Student: The target is the bacterial PTS cellobiose transporter subunit IIA: MDIEQVCFELICHVGEARSSFIDAIQQAKKGDFEQAATLMNSGLESFNLGHQVHAKLIQAEMEGMRDHLSLILIHAEDQMMSAENFKLLSGEFIDLYQRLAVMTDSR

The starting nanobody, numbered sequentially, is: QVQLQESGGGLVQAGGSLRLSCAASGRTDNIELAGWFRQAPGKEREFVAAVTADGTKTYNADSVKGRFTISRDNAKNTVSLQMNSLKPEDTAVYYCAALYIDEDEGDVNAYWGQGTQVTVSS

A model of the two together, with the target as the first chain:
Amino acid sequence: MDIEQVCFELICHVGEARSSFIDAIQQAKKGDFEQAATLMNSGLESFNLGHQVHAKLIQAEMEGMRDHLSLILIHAEDQMMSAENFKLLSGEFIDLYQRLAVMTDSR
Amino acid sequence: QVQLQESGGGLVQAGGSLRLSCAASGRTDNIELAGWFRQAPGKEREFVAAVTADGTKTYNADSVKGRFTISRDNAKNTVSLQMNSLKPEDTAVYYCAALYIDEDEGDVNAYWGQGTQVTVSS
């Protein structure tokens, strides 16, 4: 297993996921909830790809194949956590903007 | 930030060759890793190849080993993918990606190109 390759894959996938989740929030802010949902789905696809790659790191550690902790590995884990946080927060922000849009229309 | 632009895609017959190029611009002084992914219709995006900053280490997906060669020209800020012995299964949109280390902010960011279509006909 090439740790640098796995970290490259992981950071790239979860970075795309995080970007998609952030963009989804911005579209919901503008009231484009259809595009926000599209971006959330795209982000979830990228996030799941990152999760599959991350499972390779977990398996290698359990088999004792990973020898050394490295800065890029730590960053890959941090990026995974960041993308997961934006996955959750983007859902909450979209729900909030939907509720605000309904309140504005009913006034 | 880092901007990536792919070129070199197109239509080619099976057994043929194409050379993809990815030009980096903007903050290019600390790109630690760069490479290629691809996404075929109805499939998930998958890793193809990557190369390190100094160009001395390369990584290839098993499905392209021996057929694809990645290289990097730091003077031109380009990453190239030479694709030989192309198969219909190689048909996909090919995306360039790069990891930039921002030492001032203490983080690593991934950047993506817009993609270039490669179509391999039988």

Tutor: Every structure and outcome here is a computed prediction, not a laboratory measurement.

Student: Would V108I with N109I, in CDR3, likely compromise the binder's hold?

Tutor: Unlikely; the predicted hold stays about the same. I108 keeps valine's contact with target H75 and adds I11 and I72, without evident benefit. Neither residue at 109 engages the target steadily.

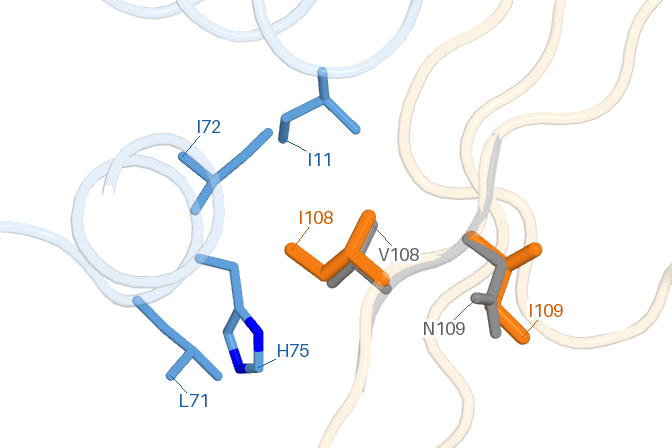
V108I and N109I near target I11, L71, I72 and H75, with old side chains gray, new ones orange and target residues blue. In every panel, a dashed line is a polar contact in that particular model; the text counts only contacts that most of the models share.

Student: Does binding rise after A34R in CDR1 and L99R in CDR3?

Tutor: No, predicted binding falls. Position 34 still only grazes target F8. R99 keeps leucine's contacts with F8 and I11, reaches I72 and forms a salt bridge with E4, while binder Y59 loses its hydrogen bond to E4. Charge may suit this oily patch poorly, though either mutation could be responsible.

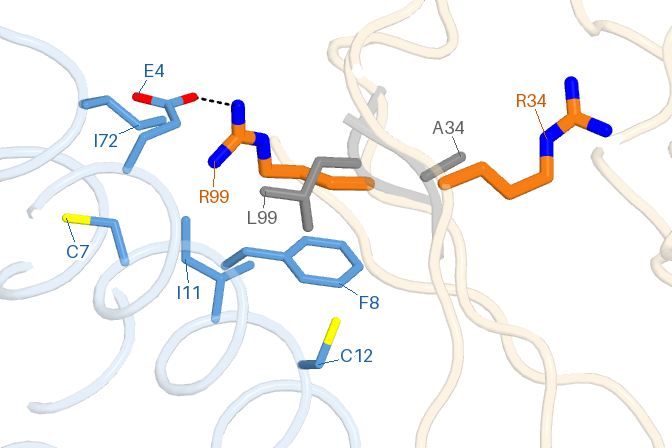
L99R and A34R near target E4, F8, I11 and I72.

Student: How would you classify V108S: enhancing, neutral or detrimental?

Tutor: Neutral, by prediction. The small, polar serine lets go of target H75, but binder I101 takes up that contact and N109 reaches target Q79, perhaps compensating.

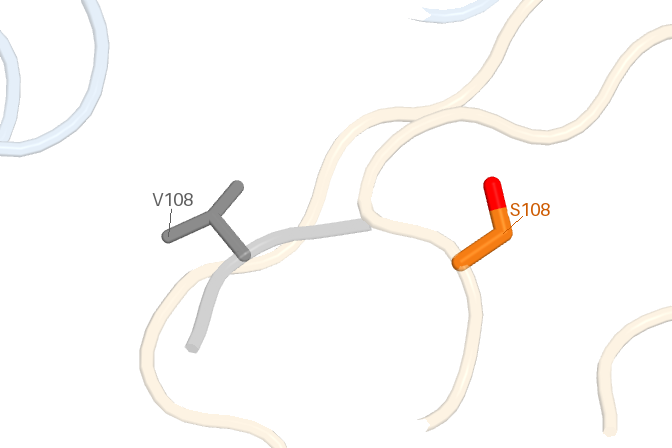
V108S, with the old binder laid onto the new pose.

Student: What is your verdict on L33Y in CDR1 with T52D in CDR2?

Tutor: Favourable; predicted binding goes up, and this becomes the parent. Leucine rests against target F8, while the larger tyrosine spans F8 and I72. Position 52 goes from brushing target E4 to no steady contact. The aromatic ring is a plausible cause, but this step cannot separate the mutations.

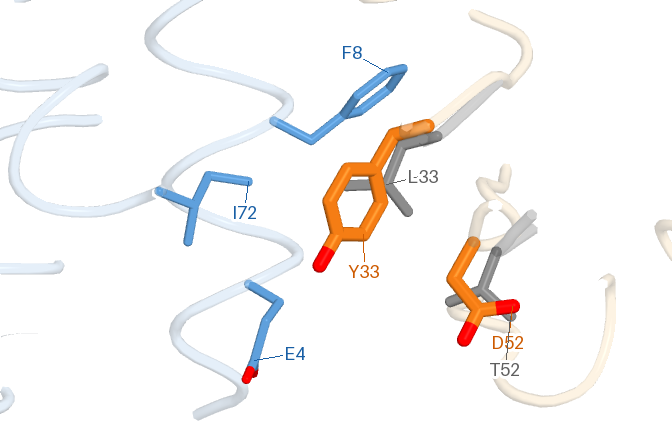
L33Y and T52D near target E4, F8 and I72.

Student: Is the G35L variant stronger or weaker than the parent?

Tutor: Far weaker in the prediction, with no reliable binding pose. This CDR1 glycine just touches target F8. Having no side chain, it probably leaves room for that ring, which leucine would crowd.

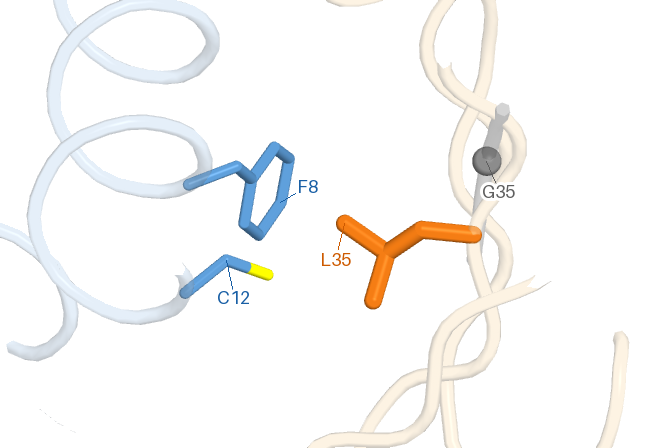
G35L near target F8 and C12.

Student: Would V108I alone make this parent bind any differently?

Tutor: Essentially no differently, as modelled. Both side chains lie against target H75, and a backbone hydrogen bond moves from target Q79 to H75, apparently an even trade.

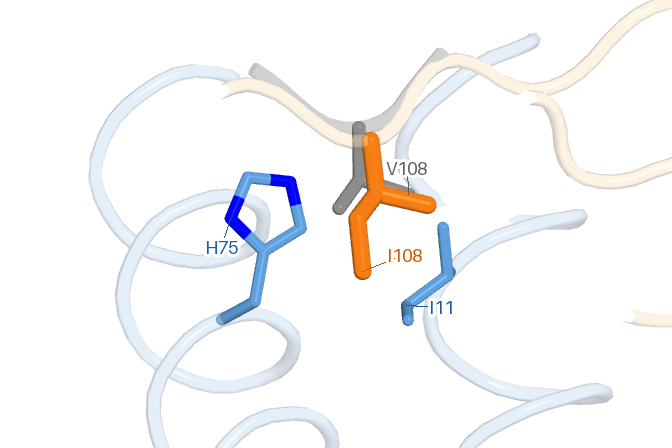
V108I near target I11 and H75.

Student: Would D52N with V108I likely weaken the hold?

Tutor: Unlikely; the computed hold is about level. Position 52 makes no steady contact, charged or not. I108 keeps target H75 and adds I11, but loses the backbone bond to Q79.

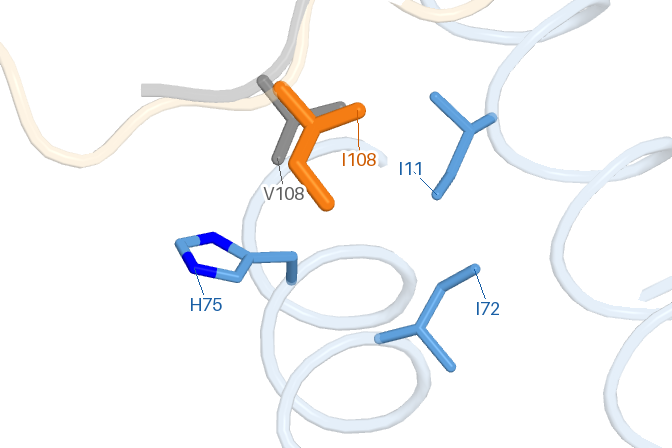
V108I near target I11, I72 and H75.

Student: Does binding rise after K57R and Y59N in CDR2?

Tutor: No, predicted binding falls sharply, and no convincing pose emerges. In the parent, K57 forms salt bridges with target D2 and E4, and Y59 lies across D2, E4 and Q5. Arginine preserves the charge, so I suspect the lost ring, though neither mutation is isolated.

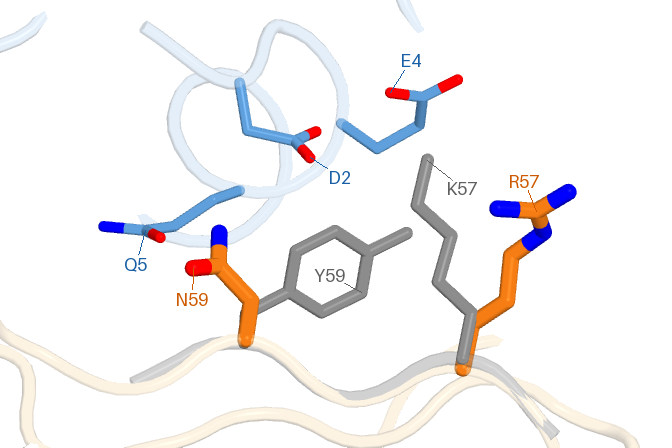
K57R and Y59N near target D2, E4 and Q5, with the variant laid onto the earlier pose.

Student: How would you classify N30S in CDR1?

Tutor: Enhancing, by prediction, and it is carried forward. Neither asparagine nor serine contacts the target steadily. Yet in CDR3, I101 and E103 now settle against target H75, with E103 also hydrogen bonding to it. The effect looks indirect, and the contacts don't show how it arises.

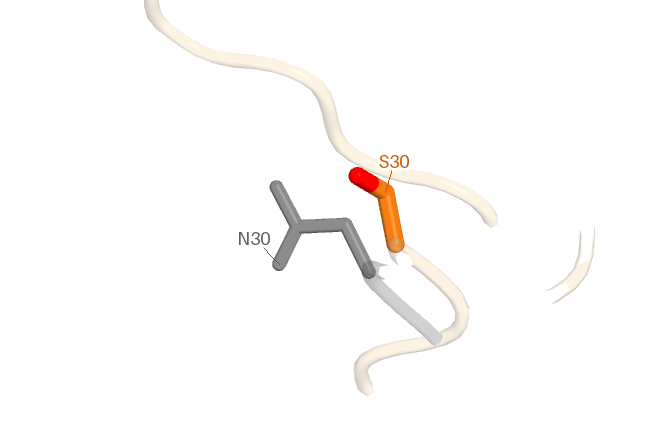
N30S, with no target residue close enough to draw.

Student: What is the verdict on E103M with V108Y?

Tutor: Unfavourable; modelled binding goes down. Methionine gives up glutamate's hydrogen bond and packing with target H75. Y108 still touches H75 and Q79 but loses valine's backbone bond to target R18. Binder I101 also leaves H75, and N109 loses its bond to R18, suggesting the loop is unseated.

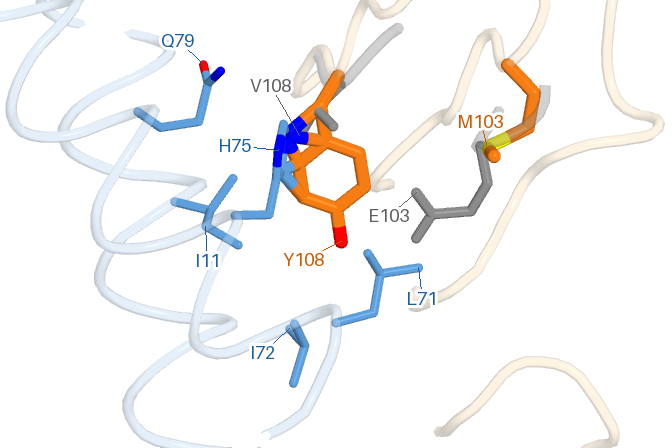
V108Y and E103M near target I11, I72, H75 and Q79.

Student: Is V108I stronger or weaker than the current parent?

Tutor: Weaker, the prediction says. I108 gains a backbone bond to target H75 but loses R18 and Q79, while binder I101 and E103 both release H75. Earlier parents lacked that grip by I101 and E103, which may explain why they tolerate isoleucine.

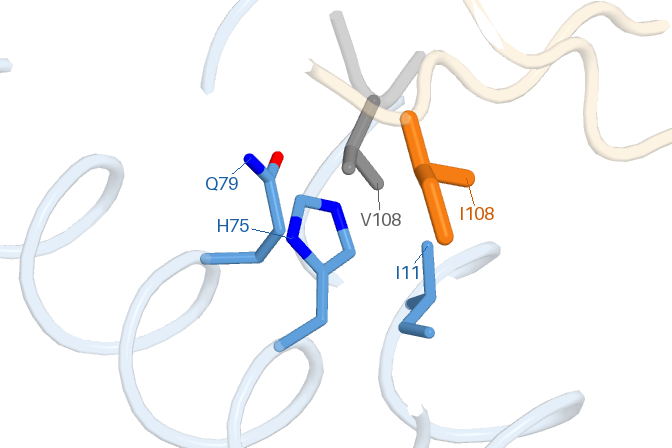
V108I near target I11, H75 and Q79.

Student: Would A97V with I101V, both in CDR3, change binding?

Tutor: Yes, the variant is expected to bind much more weakly. V97 presses on target F8 and C12, which alanine only skims. The shorter V101 loses target H75, as does binder E103. Crowding at 97, lost reach at 101, or both could account for it.

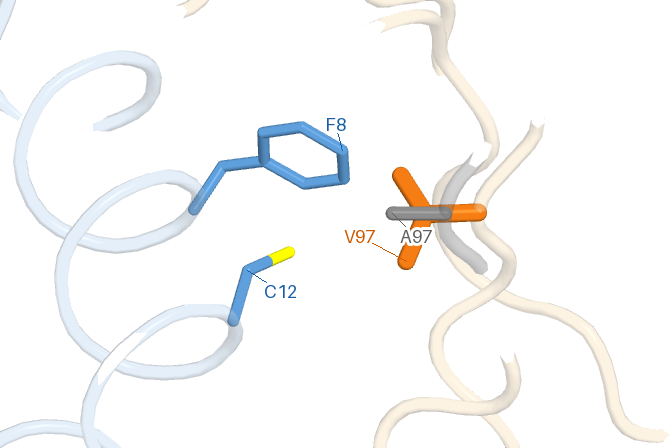
A97V near target F8 and C12.

Student: Would Y33V likely compromise the hold?

Tutor: Yes, severely in the prediction. Valine keeps target F8 but trades I72 for E4. Binder D52 ends up near the like-charged E4, and I101 slips off target H75. This supports the idea that tyrosine's reach helps position the binder.

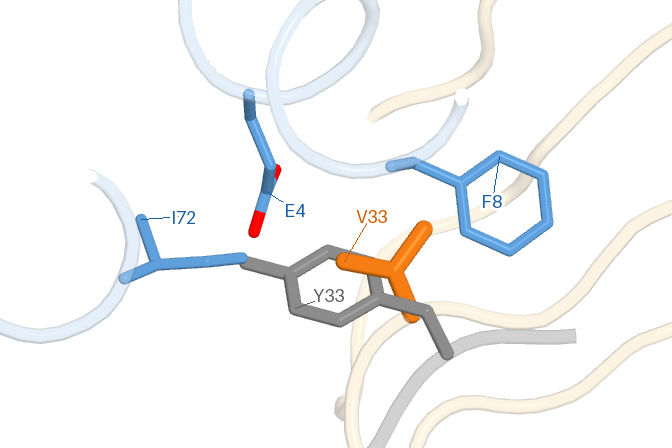
Y33V near target E4, F8 and I72.

Student: Does binding rise after E103D with N109I?

Tutor: No, computed binding stays flat. The shorter aspartate loses packing against target H75 but keeps the hydrogen bond. I109 drops asparagine's bond to target R18, which therefore seems dispensable here.

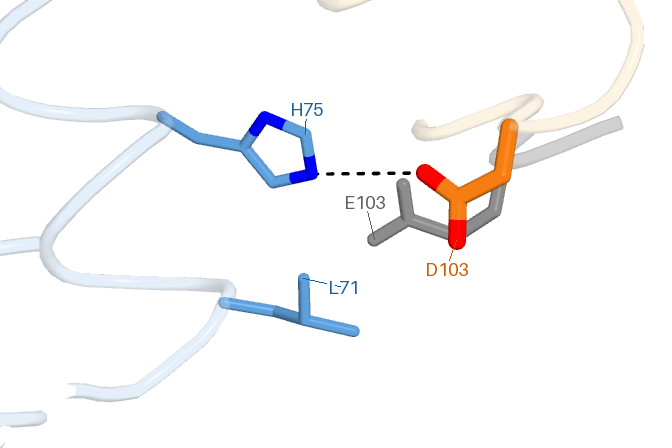
E103D near target L71 and H75.

Student: Is L99T enhancing, neutral or detrimental?

Tutor: Detrimental, as modelled. Threonine still touches target F8 and I11, but being smaller and more polar, it probably covers them less well than leucine. Binder E103 also loses target H75, and N109 its bond to R18.

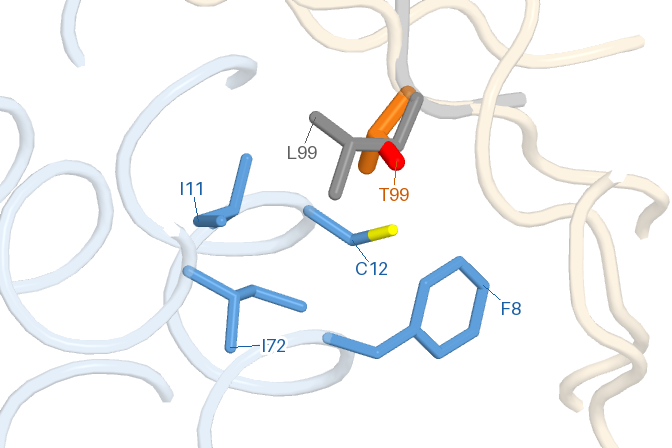
L99T near target F8, I11, C12 and I72.

Student: What verdict would you give A34I?

Tutor: Neutral; predicted binding is flat. Isoleucine, like alanine, hardly meets target F8, so its bulk probably points away from the interface.

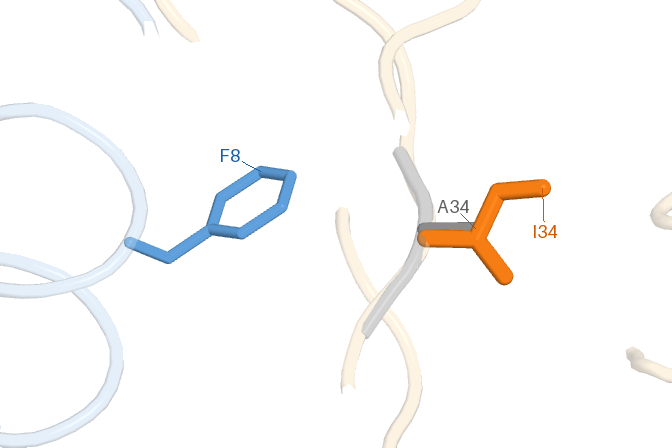
A34I near target F8.

Student: Is Y59F stronger or weaker than the parent?

Tutor: Neither; it is predicted to be about on par. Phenylalanine covers target D2, E4 and Q5 just as tyrosine does, suggesting the hydroxyl matters little.

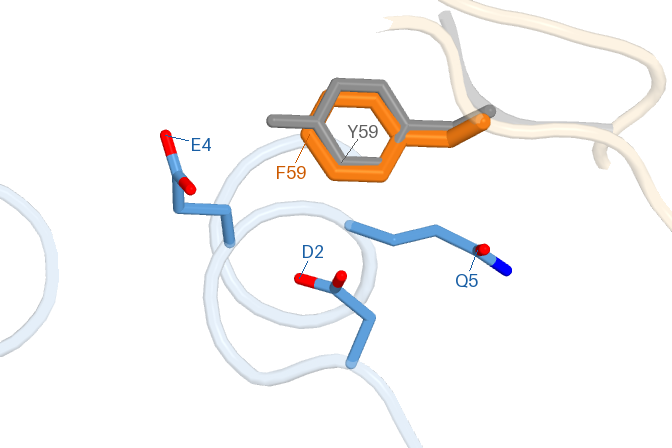
Y59F near target D2, E4 and Q5.

Student: Would V108F bind any differently?

Tutor: Yes, more weakly by prediction. The ring touches target H75 but loses Q79 and the backbone bond to R18, while binder E103 comes off H75. As with isoleucine and tyrosine on this parent, extra bulk seems to disturb the loop.

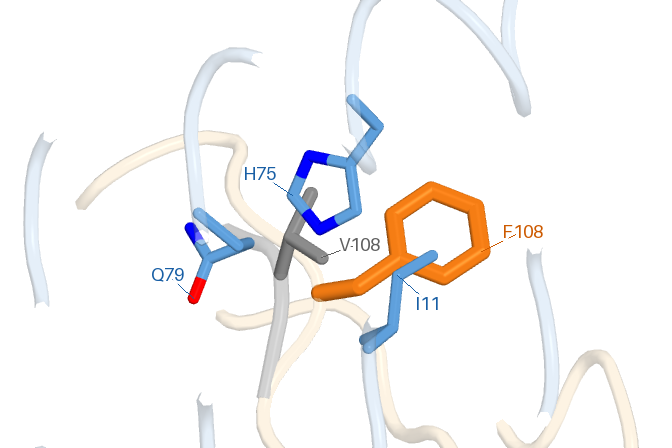
V108F near target I11, H75 and Q79.

Student: Would Y59Q with A97Y likely compromise the hold?

Tutor: Yes, the predicted loss is large, with no dependable pose. Glutamine removes the ring lying over target D2, E4 and Q5, and tyrosine adds bulk where alanine sits close to target F8 and C12. Either could be responsible.

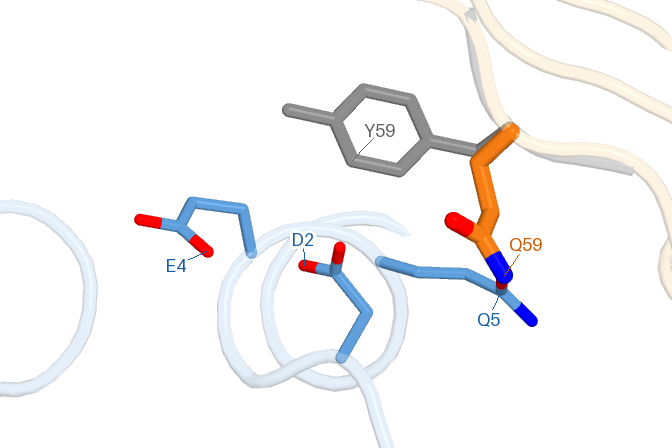
Y59Q near target D2, E4 and Q5, with the variant laid onto the earlier pose.

Student: Which design is best overall?

Tutor: The one carrying L33Y, T52D and N30S, predicted to bind far better than the start, with a confidently modelled interface: QVQLQESGGGLVQAGGSLRLSCAASGRTDSIEYAGWFRQAPGKEREFVAAVDADGTKTYNADSVKGRFTISRDNAKNTVSLQMNSLKPEDTAVYYCAALYIDEDEGDVNAYWGQGTQVTVSS

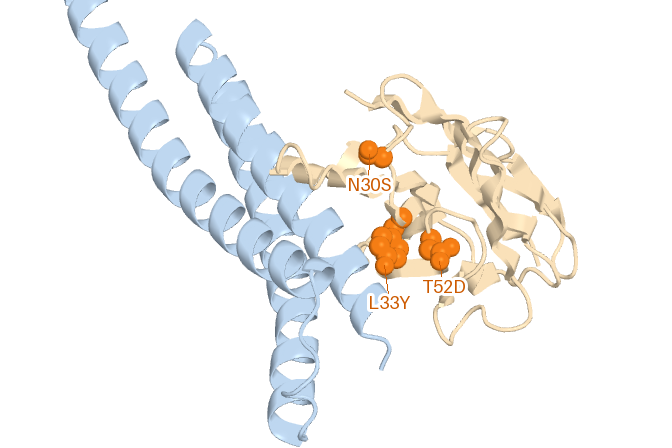
The final complex, with the target pale blue, the binder pale orange and side chains that differ from the start as orange spheres.

Student: What does this target want from a binder?

Tutor: The predictions favor a hydrophobic cradle around target F8 and its helical neighbours I11 and C12, built from binder Y33, F37, F47, A50, L99, A110 and W112. Binder R45 adds a salt bridge to target E16, and E44 a hydrogen bond to Q52. The framework contacts are never mutated, so their importance is inferred from the structure.

Within the binder, the predictions favor tyrosine at 33 to reach target I72, leucine at 99, glycine at 35 and serine at 30. Less certainly, they favor a small residue at 97 and an aromatic ring at 59. Around target H75, they favor isoleucine at 101, an acidic hydrogen bond partner at 103 and compact valine at 108.

They argue against crowding target F8, shrinking binder 33, making 99 polar, or enlarging 108 once CDR3 grips H75. Several predicted losses coincide with that grip slipping, even when the mutated residue keeps its own contacts.